A binder for this site on the abortive phage infection protein from Clostridia had to solve a mixed chemical problem. Greasy and aromatic side chains lay among acidic ones and stretches of exposed loop backbone, so covering the nonpolar parts risked stripping water from polar groups that would then need new partners.

Target sequence: MDNYEKIIDKNNGIIYAHKLEDYRMNRHNLNSLVEKKLLKRIAHGIYAKPDKNINEFWLMGEKYKNGIYSHNTASYFYGMTDRTPLQLDMTFPSNNRIKNDLLNVHYIKKEFHDVGLTELKLDDGFVIRIYNVERTICDIIRDRNKIDLQIFNTAINEYMKRKDKNLILLSEYATKFKIEKILAQYMEVLG

Starting nanobody (VHH): QVQLQESGGGLEQPGGSLRLSCATSGVISGLSIVGWYRQAPGKQRELVATFTIALRPRYADFVEGRFTISRDNAKNTVYLQMNGLRPEDTAVYYCHAAKLSVLEREIDNYWGQGTQVTVSS

Modelled complex:
Amino acid sequence: MDNYEKIIDKNNGIIYAHKLEDYRMNRHNLNSLVEKKLLKRIAHGIYAKPDKNINEFWLMGEKYKNGIYSHNTASYFYGMTDRTPLQLDMTFPSNNRIKNDLLNVHYIKKEFHDVGLTELKLDDGFVIRIYNVERTICDIIRDRNKIDLQIFNTAINEYMKRKDKNLILLSEYATKFKIEKILAQYMEVLG
Amino acid sequence: QVQLQESGGGLEQPGGSLRLSCATSGVISGLSIVGWYRQAPGKQRELVATFTIALRPRYADFVEGRFTISRDNAKNTVYLQMNGLRPEDTAVYYCHAAKLSVLEREIDNYWGQGTQVTVSS
């Protein structure tokens, strides 16, 4: 069992049922570990050490693998909002139908769904799928009429303060989403 | 439960330096936000510096590059290095942590007891 402990720890305390061959495990080995309370099932096909603190942002992303954190939730992760999200913003391809009271669901055409997709490693070792900062700003501008004005202004102002901002990339995304004129107006005024 | 204990405050002259420490009773990993606030007498508590959940520092405008937030996860400690101290930096400095529970739709906030920083005028 020492080999299994090393494998589990290397994977941040998580075992995926669809990756058992990679661990040199079979279903019987997995079931035995669960029976012995050395692993617990935390979601369909996902197992964890019993005392592992589970990151809820990561788990939601595992439940909805087509979902990408966006809008005010991505702003929160990037430090561009004062508001902690109590409903998680996730963006899905428009052919998905998602119902979950914990999510604020957004849809976009499949061809734009992965524009600006990246991963973010959190302080507890879990990794989430999220839009990069520049795509996040584009989404906030696209949906500005649905967003509280103070939340919107804070996001834009905090973005402009970032030393790692990429204005060329922001402009490229703005062209893809046909918001280059609106973006220019905000950059001129906030400036 | 997370318990926070500040240390490193004291009296300094203008232009001087102090290093504040915040020891946590639990593992810092898994906290949503960790940072420092301050409160001068008769004023509202205000943000000084924070790590986002993405481990990126964010500073209030009045910091003007003088302070640096850092962390040591092995020691469960968060630091605030304060350089170029000014009399207006005089305040009680509080360590803060916030943990979001999405499933329960609530935010747990944790505060230390505070440490006094005094910069003579």

Structures and outcomes here were all computed, and no experiment backs them. Residues are numbered sequentially along each chain, not by an antibody scheme. Each step made substitutions in the parent, the best nanobody so far, and was judged against it.

## Step 1: Arg58

Serine went in place of Arg58 in CDR2. The arginine formed salt bridges with the target's Asp82 and Glu158 and hydrogen-bonded to its Gly79 backbone. The variant was a poorer predicted binder and could not be placed reliably on the target. Serine, short and neutral, probably could not serve this acidic patch.

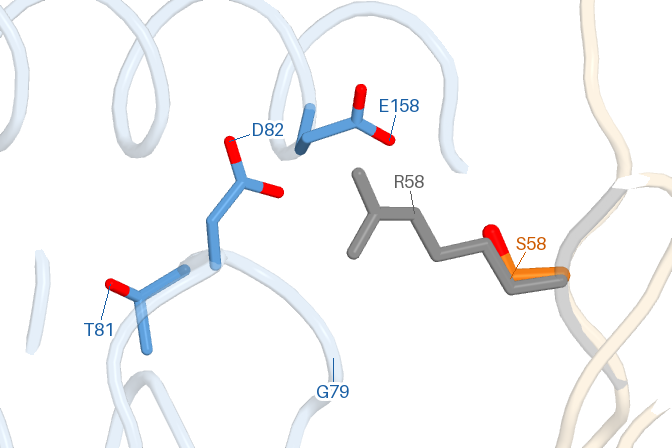
Serine in place of Arg58, laid onto the parent's pose near Gly79, Asp82 and Glu158, with the old side chain gray, the new orange and target residues blue. Here and below, any dashes link polar atoms that lie close in one sampled model; the discussion ignores those that don't recur across predictions.

## Step 2: Ser29 and Gly30

CDR1 received threonine in place of Ser29 and proline in place of Gly30. The serine rested against the target's Asp123 and Asp124, and the glycine backbone hydrogen-bonded to Asp123. Computed binding went down, and the pose was uncertain. Proline restricts the backbone and lacks an amide hydrogen, making it a plausible but unproven cause.

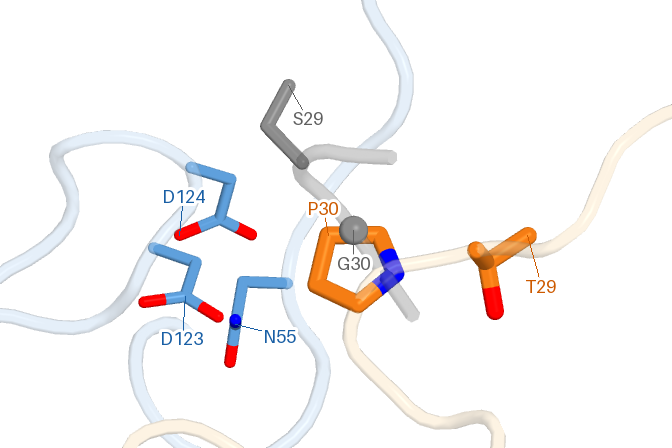
Threonine and proline in place of Ser29 and Gly30, with target Asp123 and Asp124.

## Step 3: Arg58 and Leu100

This step put lysine in place of Arg58, the partner of the target's Asp82 and Glu158, and arginine in place of CDR3's Leu100, which lay against target Phe57 and Thr84. Predicted affinity was lower, with no dependable pose. Lysine may have lacked arginine's hydrogen-bonding geometry, or a charge may have suited the Phe57 surface poorly.

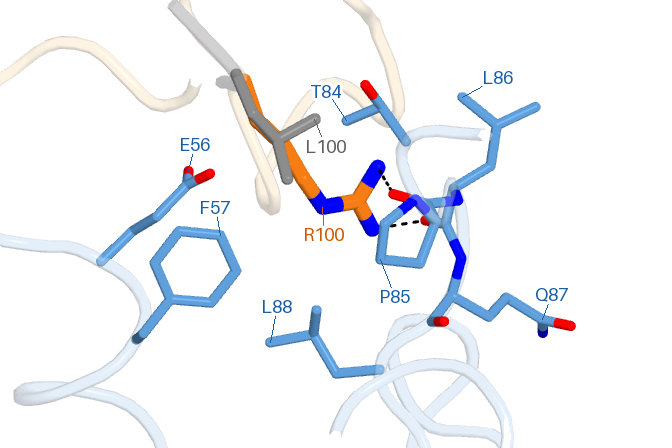
Arginine in place of Leu100, with target Phe57, Thr84 and Leu86.

## Step 4: Val102

Glycine was tried in place of CDR3's Val102, which touched the target's Glu56 and Leu88 and made a backbone hydrogen bond to Glu56. The substitution was expected to reduce affinity, and no convincing complex emerged. Removing the side chain altogether may have left the loop too flexible.

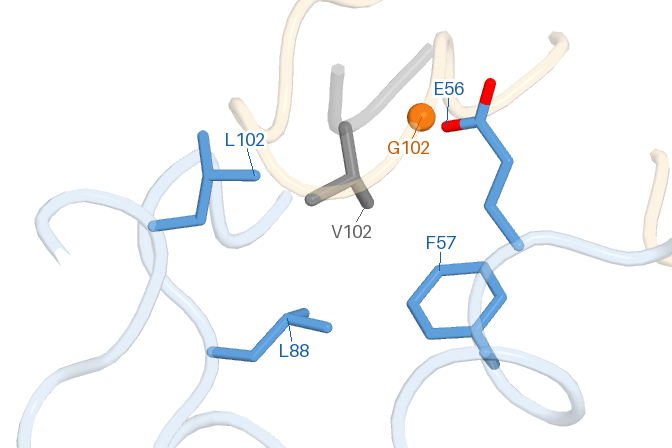
Glycine in place of Val102, laid onto the parent's pose near target Glu56 and Leu88.

## Step 5: Leu55

Valine went in place of Leu55, a CDR2 residue leaning on the target's Asp123. Computed binding hardly moved, so the parent stayed. Valine made no consistent contact, suggesting that the leucine had contributed little. Elsewhere, the binder's Gly30 lost its bond to Asp123, while its Arg105 gained a salt bridge to target Asp101.

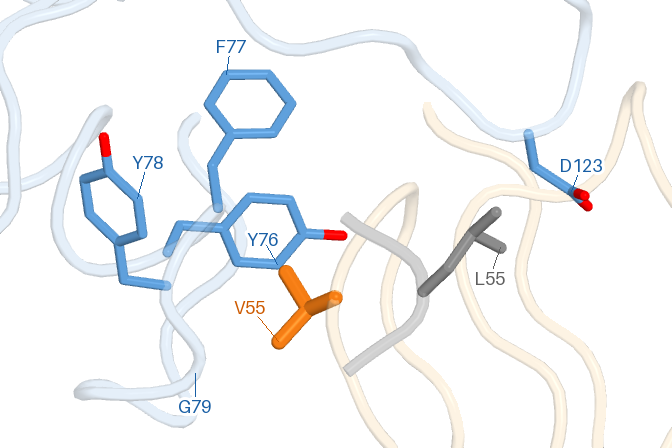
Valine in place of Leu55, with target Phe77, Tyr78 and Asp123.

## Step 6: Ile33 and Thr52

The variant carried arginine in place of CDR1's Ile33, which touched the target's Tyr76, and asparagine in place of CDR2's Thr52, which hydrogen-bonded to the target's Phe77 backbone. It was a far better predicted binder and became the parent.

Arg33 kept the Tyr76 contact, lay against Asp82, and hydrogen-bonded to Thr84 and the backbone of Thr81 and Asp82. Asn52 bonded to the backbone of both Tyr76 and Phe77. Nearby, the binder's Ser32 and Ile53 gained backbone bonds to Tyr76, and Ile53 another to Asp123. The new side chains probably satisfied exposed polar groups, though their separate shares were unknown.

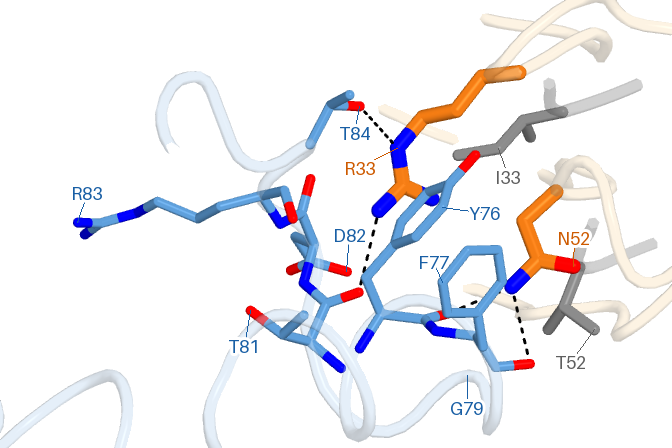
Arginine and asparagine in place of Ile33 and Thr52, with target Tyr76, Phe77, Thr81, Asp82 and Thr84.

## Step 7: Leu100

Isoleucine was put in place of Leu100, which now touched the target's Phe57, Thr84 and Leu86. Predicted affinity was about the same, and the parent was kept. Isoleucine met the same residues, so this surface apparently accepted either branching pattern.

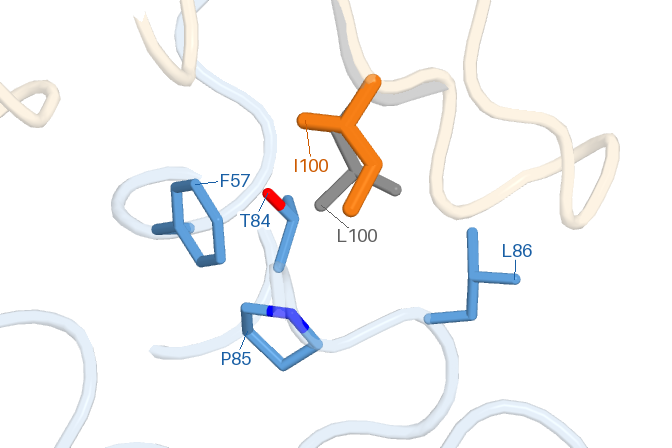
Isoleucine in place of Leu100, with target Phe57, Thr84 and Leu86.

## Step 8: Gly30

Asparagine in place of Gly30 altered a residue whose backbone bonded to the target's Asp123. Computed binding fell sharply. Asn30 touched target Asn53 instead, and although the binder's Asn73 gained a bond to Asp123, its Arg33 lost the bond to Thr84 and its Ile53 the one to Tyr76. As with proline earlier, the loop may have needed glycine's small size or backbone freedom.

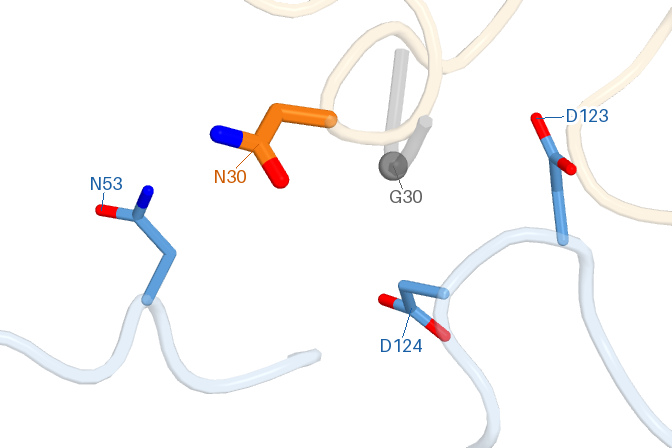
Asparagine in place of Gly30, with target Asn53, Asp123 and Asp124.

## Step 9: Ser29 and Ser101

Lysine went in place of Ser29, beside the target's Asp123 and Asp124, and tyrosine in place of CDR3's Ser101, which only grazed target Glu56. The variant was level with the parent by the score and was not kept. Both new residues reproduced the old contacts, and the lysine formed no salt bridge despite its acidic neighbours.

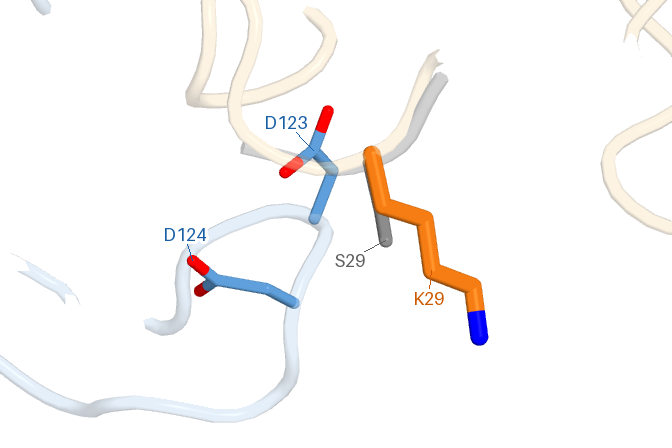
Lysine in place of Ser29, with target Asp123 and Asp124.

## Step 10: Ser32

CDR1 took proline in place of Ser32, whose backbone bonded to the target's Tyr76. Predicted affinity was lower. Proline retained that bond and added contact with Thr84, but the binder's Arg33 lost its Tyr76 contact and its bonds to Thr81 and Thr84. The rigid ring probably displaced its neighbour.

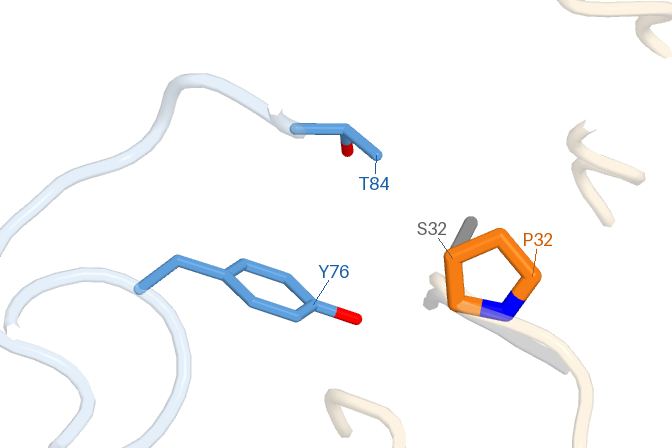
Proline in place of Ser32, with target Tyr76 and Thr84.

## Step 11: Ile28 and Leu31

Histidine in place of Ile28 came with asparagine in place of Leu31; both original CDR1 residues merely brushed the target's Asp123. The result was far inferior by the score. His28 lay against target Asp124, and Asn31 skimmed Asn55 and Phe57. The binder's Ser29 gained bonds to Asp123, but Ser32 lost its bond to Tyr76 and Arg33 its bond to Thr81. One or both hydrophobic residues may have supported the loop's shape.

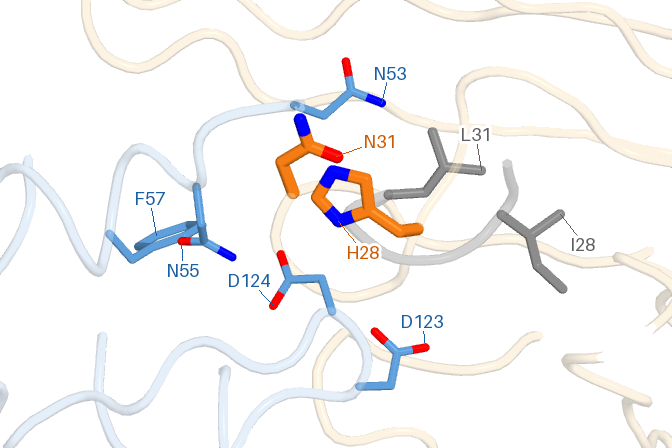
Histidine and asparagine in place of Ile28 and Leu31, with target Asn55, Phe57, Asp123 and Asp124.

## Step 12: Leu103

Phenylalanine was placed in CDR3 in place of Leu103, whose backbone bonded to the target's Glu56. Computed binding went up, and this variant became the parent. That bond was gone, but the ring nestled against target Glu56, Leu59, Met60 and Leu102. Wider coverage of this largely nonpolar patch probably outweighed the loss.

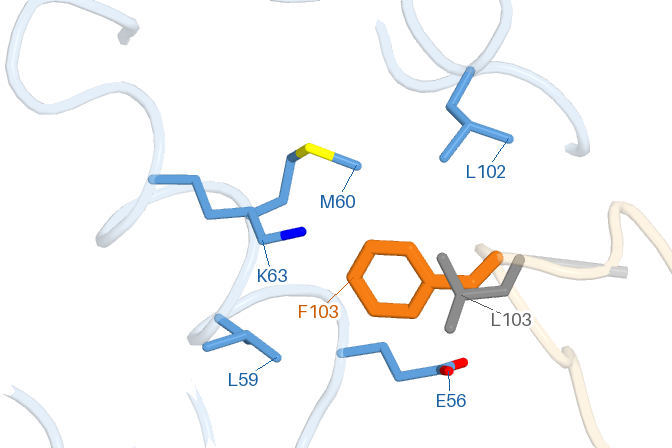
Phenylalanine in place of Leu103, with target Glu56, Leu59, Met60 and Leu102.

## Step 13: Ser29

Alanine went in place of Ser29, still against the target's Asp123 and Asp124. Predicted affinity was essentially unchanged, and the parent stood. Alanine kept these contacts, implying that the serine hydroxyl mattered little.

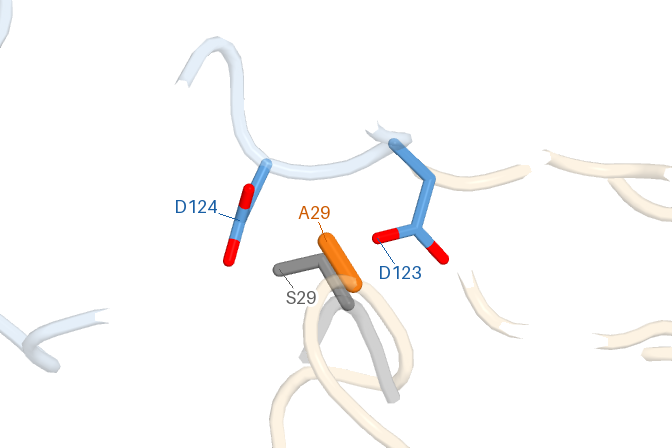
Alanine in place of Ser29, with target Asp123 and Asp124.

## Step 14: Arg56 and Val102

This step combined asparagine in place of CDR2's Arg56 with alanine in place of Val102. The arginine touched the target's Tyr78 and sat near the like charge of Arg162, while the valine met Glu56 and Leu88. Computed binding held steady, leaving the parent in place.

Asn56 stayed against Tyr78 and bonded to the Phe77 backbone. Ala102 lost Leu88 but kept its backbone bond to Glu56. A methyl group may have sufficed where glycine had not, or a gain and a loss may have cancelled.

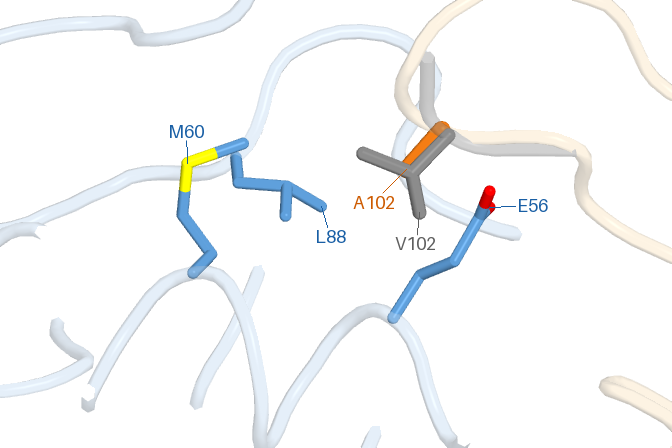
Alanine in place of Val102, with target Glu56 and Leu88.

## Step 15: Ala54

Glutamine was tried in place of Ala54, which sat in CDR2 against the target's Phe77 and Leu120. The change was expected to reduce affinity greatly. Glutamine kept Leu120 and bonded to the target's Lys121 backbone, but it left Phe77, and the binder's Ser29 and Gly30 lost their hold on Asp123. The longer, polar side chain probably did not fit this nonpolar spot.

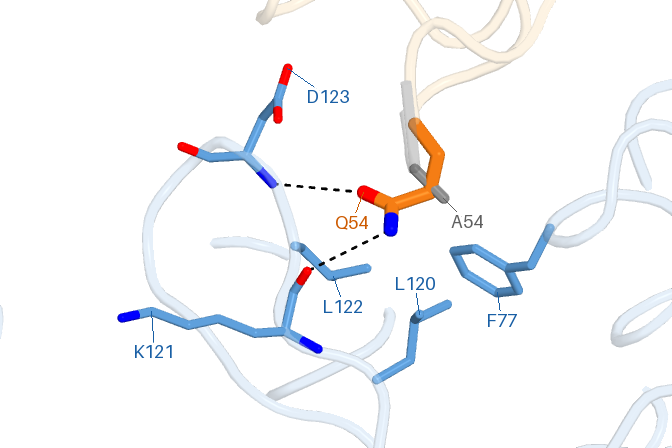
Glutamine in place of Ala54, with target Phe77, Leu120, Lys121 and Asp123.

## Step 16: Asn52 and Ile107

Leucine went in place of Asn52, which bonded to the target's Tyr76 and Phe77 backbone, and valine in place of CDR3's Ile107, which touched target Thr84 and Leu86. The variant was a much poorer predicted binder. Leu52 only contacted Gly79, Val107 no longer reached Leu86, and the binder's Arg33 lost its bond to Thr84. Leucine's inability to hydrogen-bond through its side chain was a likely cause, although the shorter valine may have contributed.

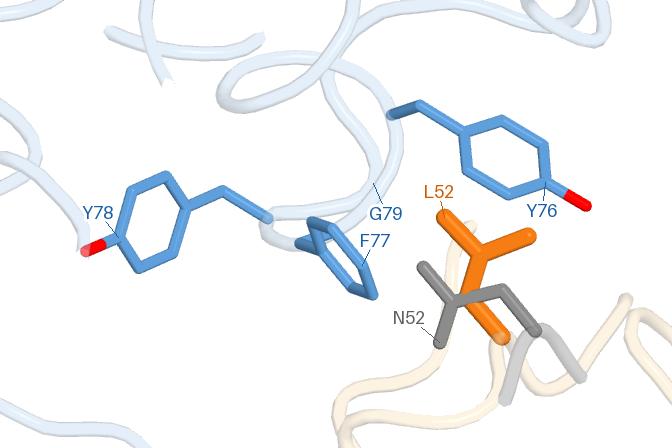
Leucine in place of Asn52, with target Tyr76, Phe77 and Gly79.

## Step 17: Leu55 and Arg56

CDR2 received aspartate in place of Leu55, which leaned on the target's Asp123, and valine in place of Arg56, which lay by target Tyr78 and Arg162. Predicted affinity was higher, and both substitutions were kept. Asp55 only grazed Asp123, and Val56 lightly met Phe77, Tyr78 and Gly79, so new contacts did not explain the gain. Relief of repulsion from Arg162 may have helped, but step 14 had also removed that charge without a net benefit.

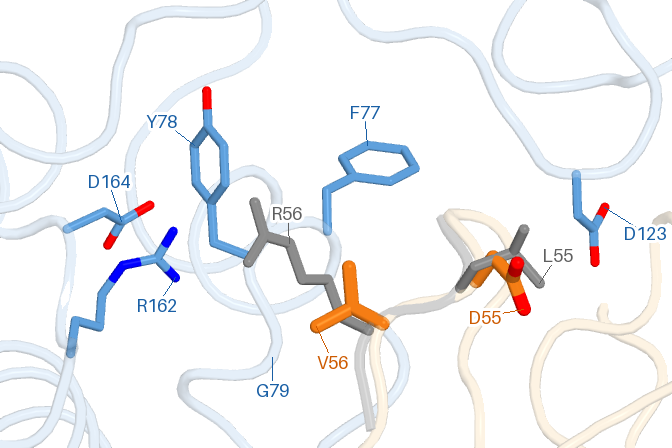
Aspartate and valine in place of Leu55 and Arg56, with target Tyr78, Asp123 and Arg162.

## What the predictions favored

The best design came from step 17 and carried Arg33, Asn52, Asp55, Val56 and Phe103. It was a far better predicted binder than the start, with a confidently modelled interface.

Final nanobody: QVQLQESGGGLEQPGGSLRLSCATSGVISGLSRVGWYRQAPGKQRELVATFNIADVPRYADFVEGRFTISRDNAKNTVYLQMNGLRPEDTAVYYCHAAKLSVFEREIDNYWGQGTQVTVSS

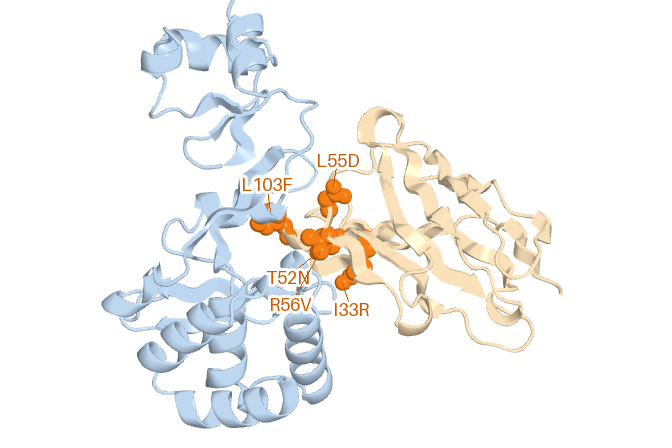
The final complex, with the target pale blue, the binder pale orange and side chains that differ from the start as orange spheres.

The predictions favored a polar centre, with the binder's Arg33 and Asn52 together bonding to the target's stretch from Tyr76 to Thr84, and its Arg58 pairing with Asp82 and Glu158. Framework residues Asp61 and Arg71 added salt bridges to target Lys161 and Asp123, though neither was varied. In CDR3, the predictions favored nonpolar side chains: leucine or isoleucine at 100 against target Phe57, a small one at 102, and phenylalanine at 103 against target Leu59 and Met60.

Binder positions 29, 55 and 101 appeared tolerant, and 56 did not need a positive charge. The predictions argued against replacing Gly30 or Arg58, and against proline at 32, glycine at 102 or a long polar side chain at 54. They also disfavored the variants with leucine at 52 or polar residues at 28 and 31. Above all, they favored keeping the hydrogen bonds of CDR1 and CDR2 intact, since new local contacts did not make up for disturbing that network.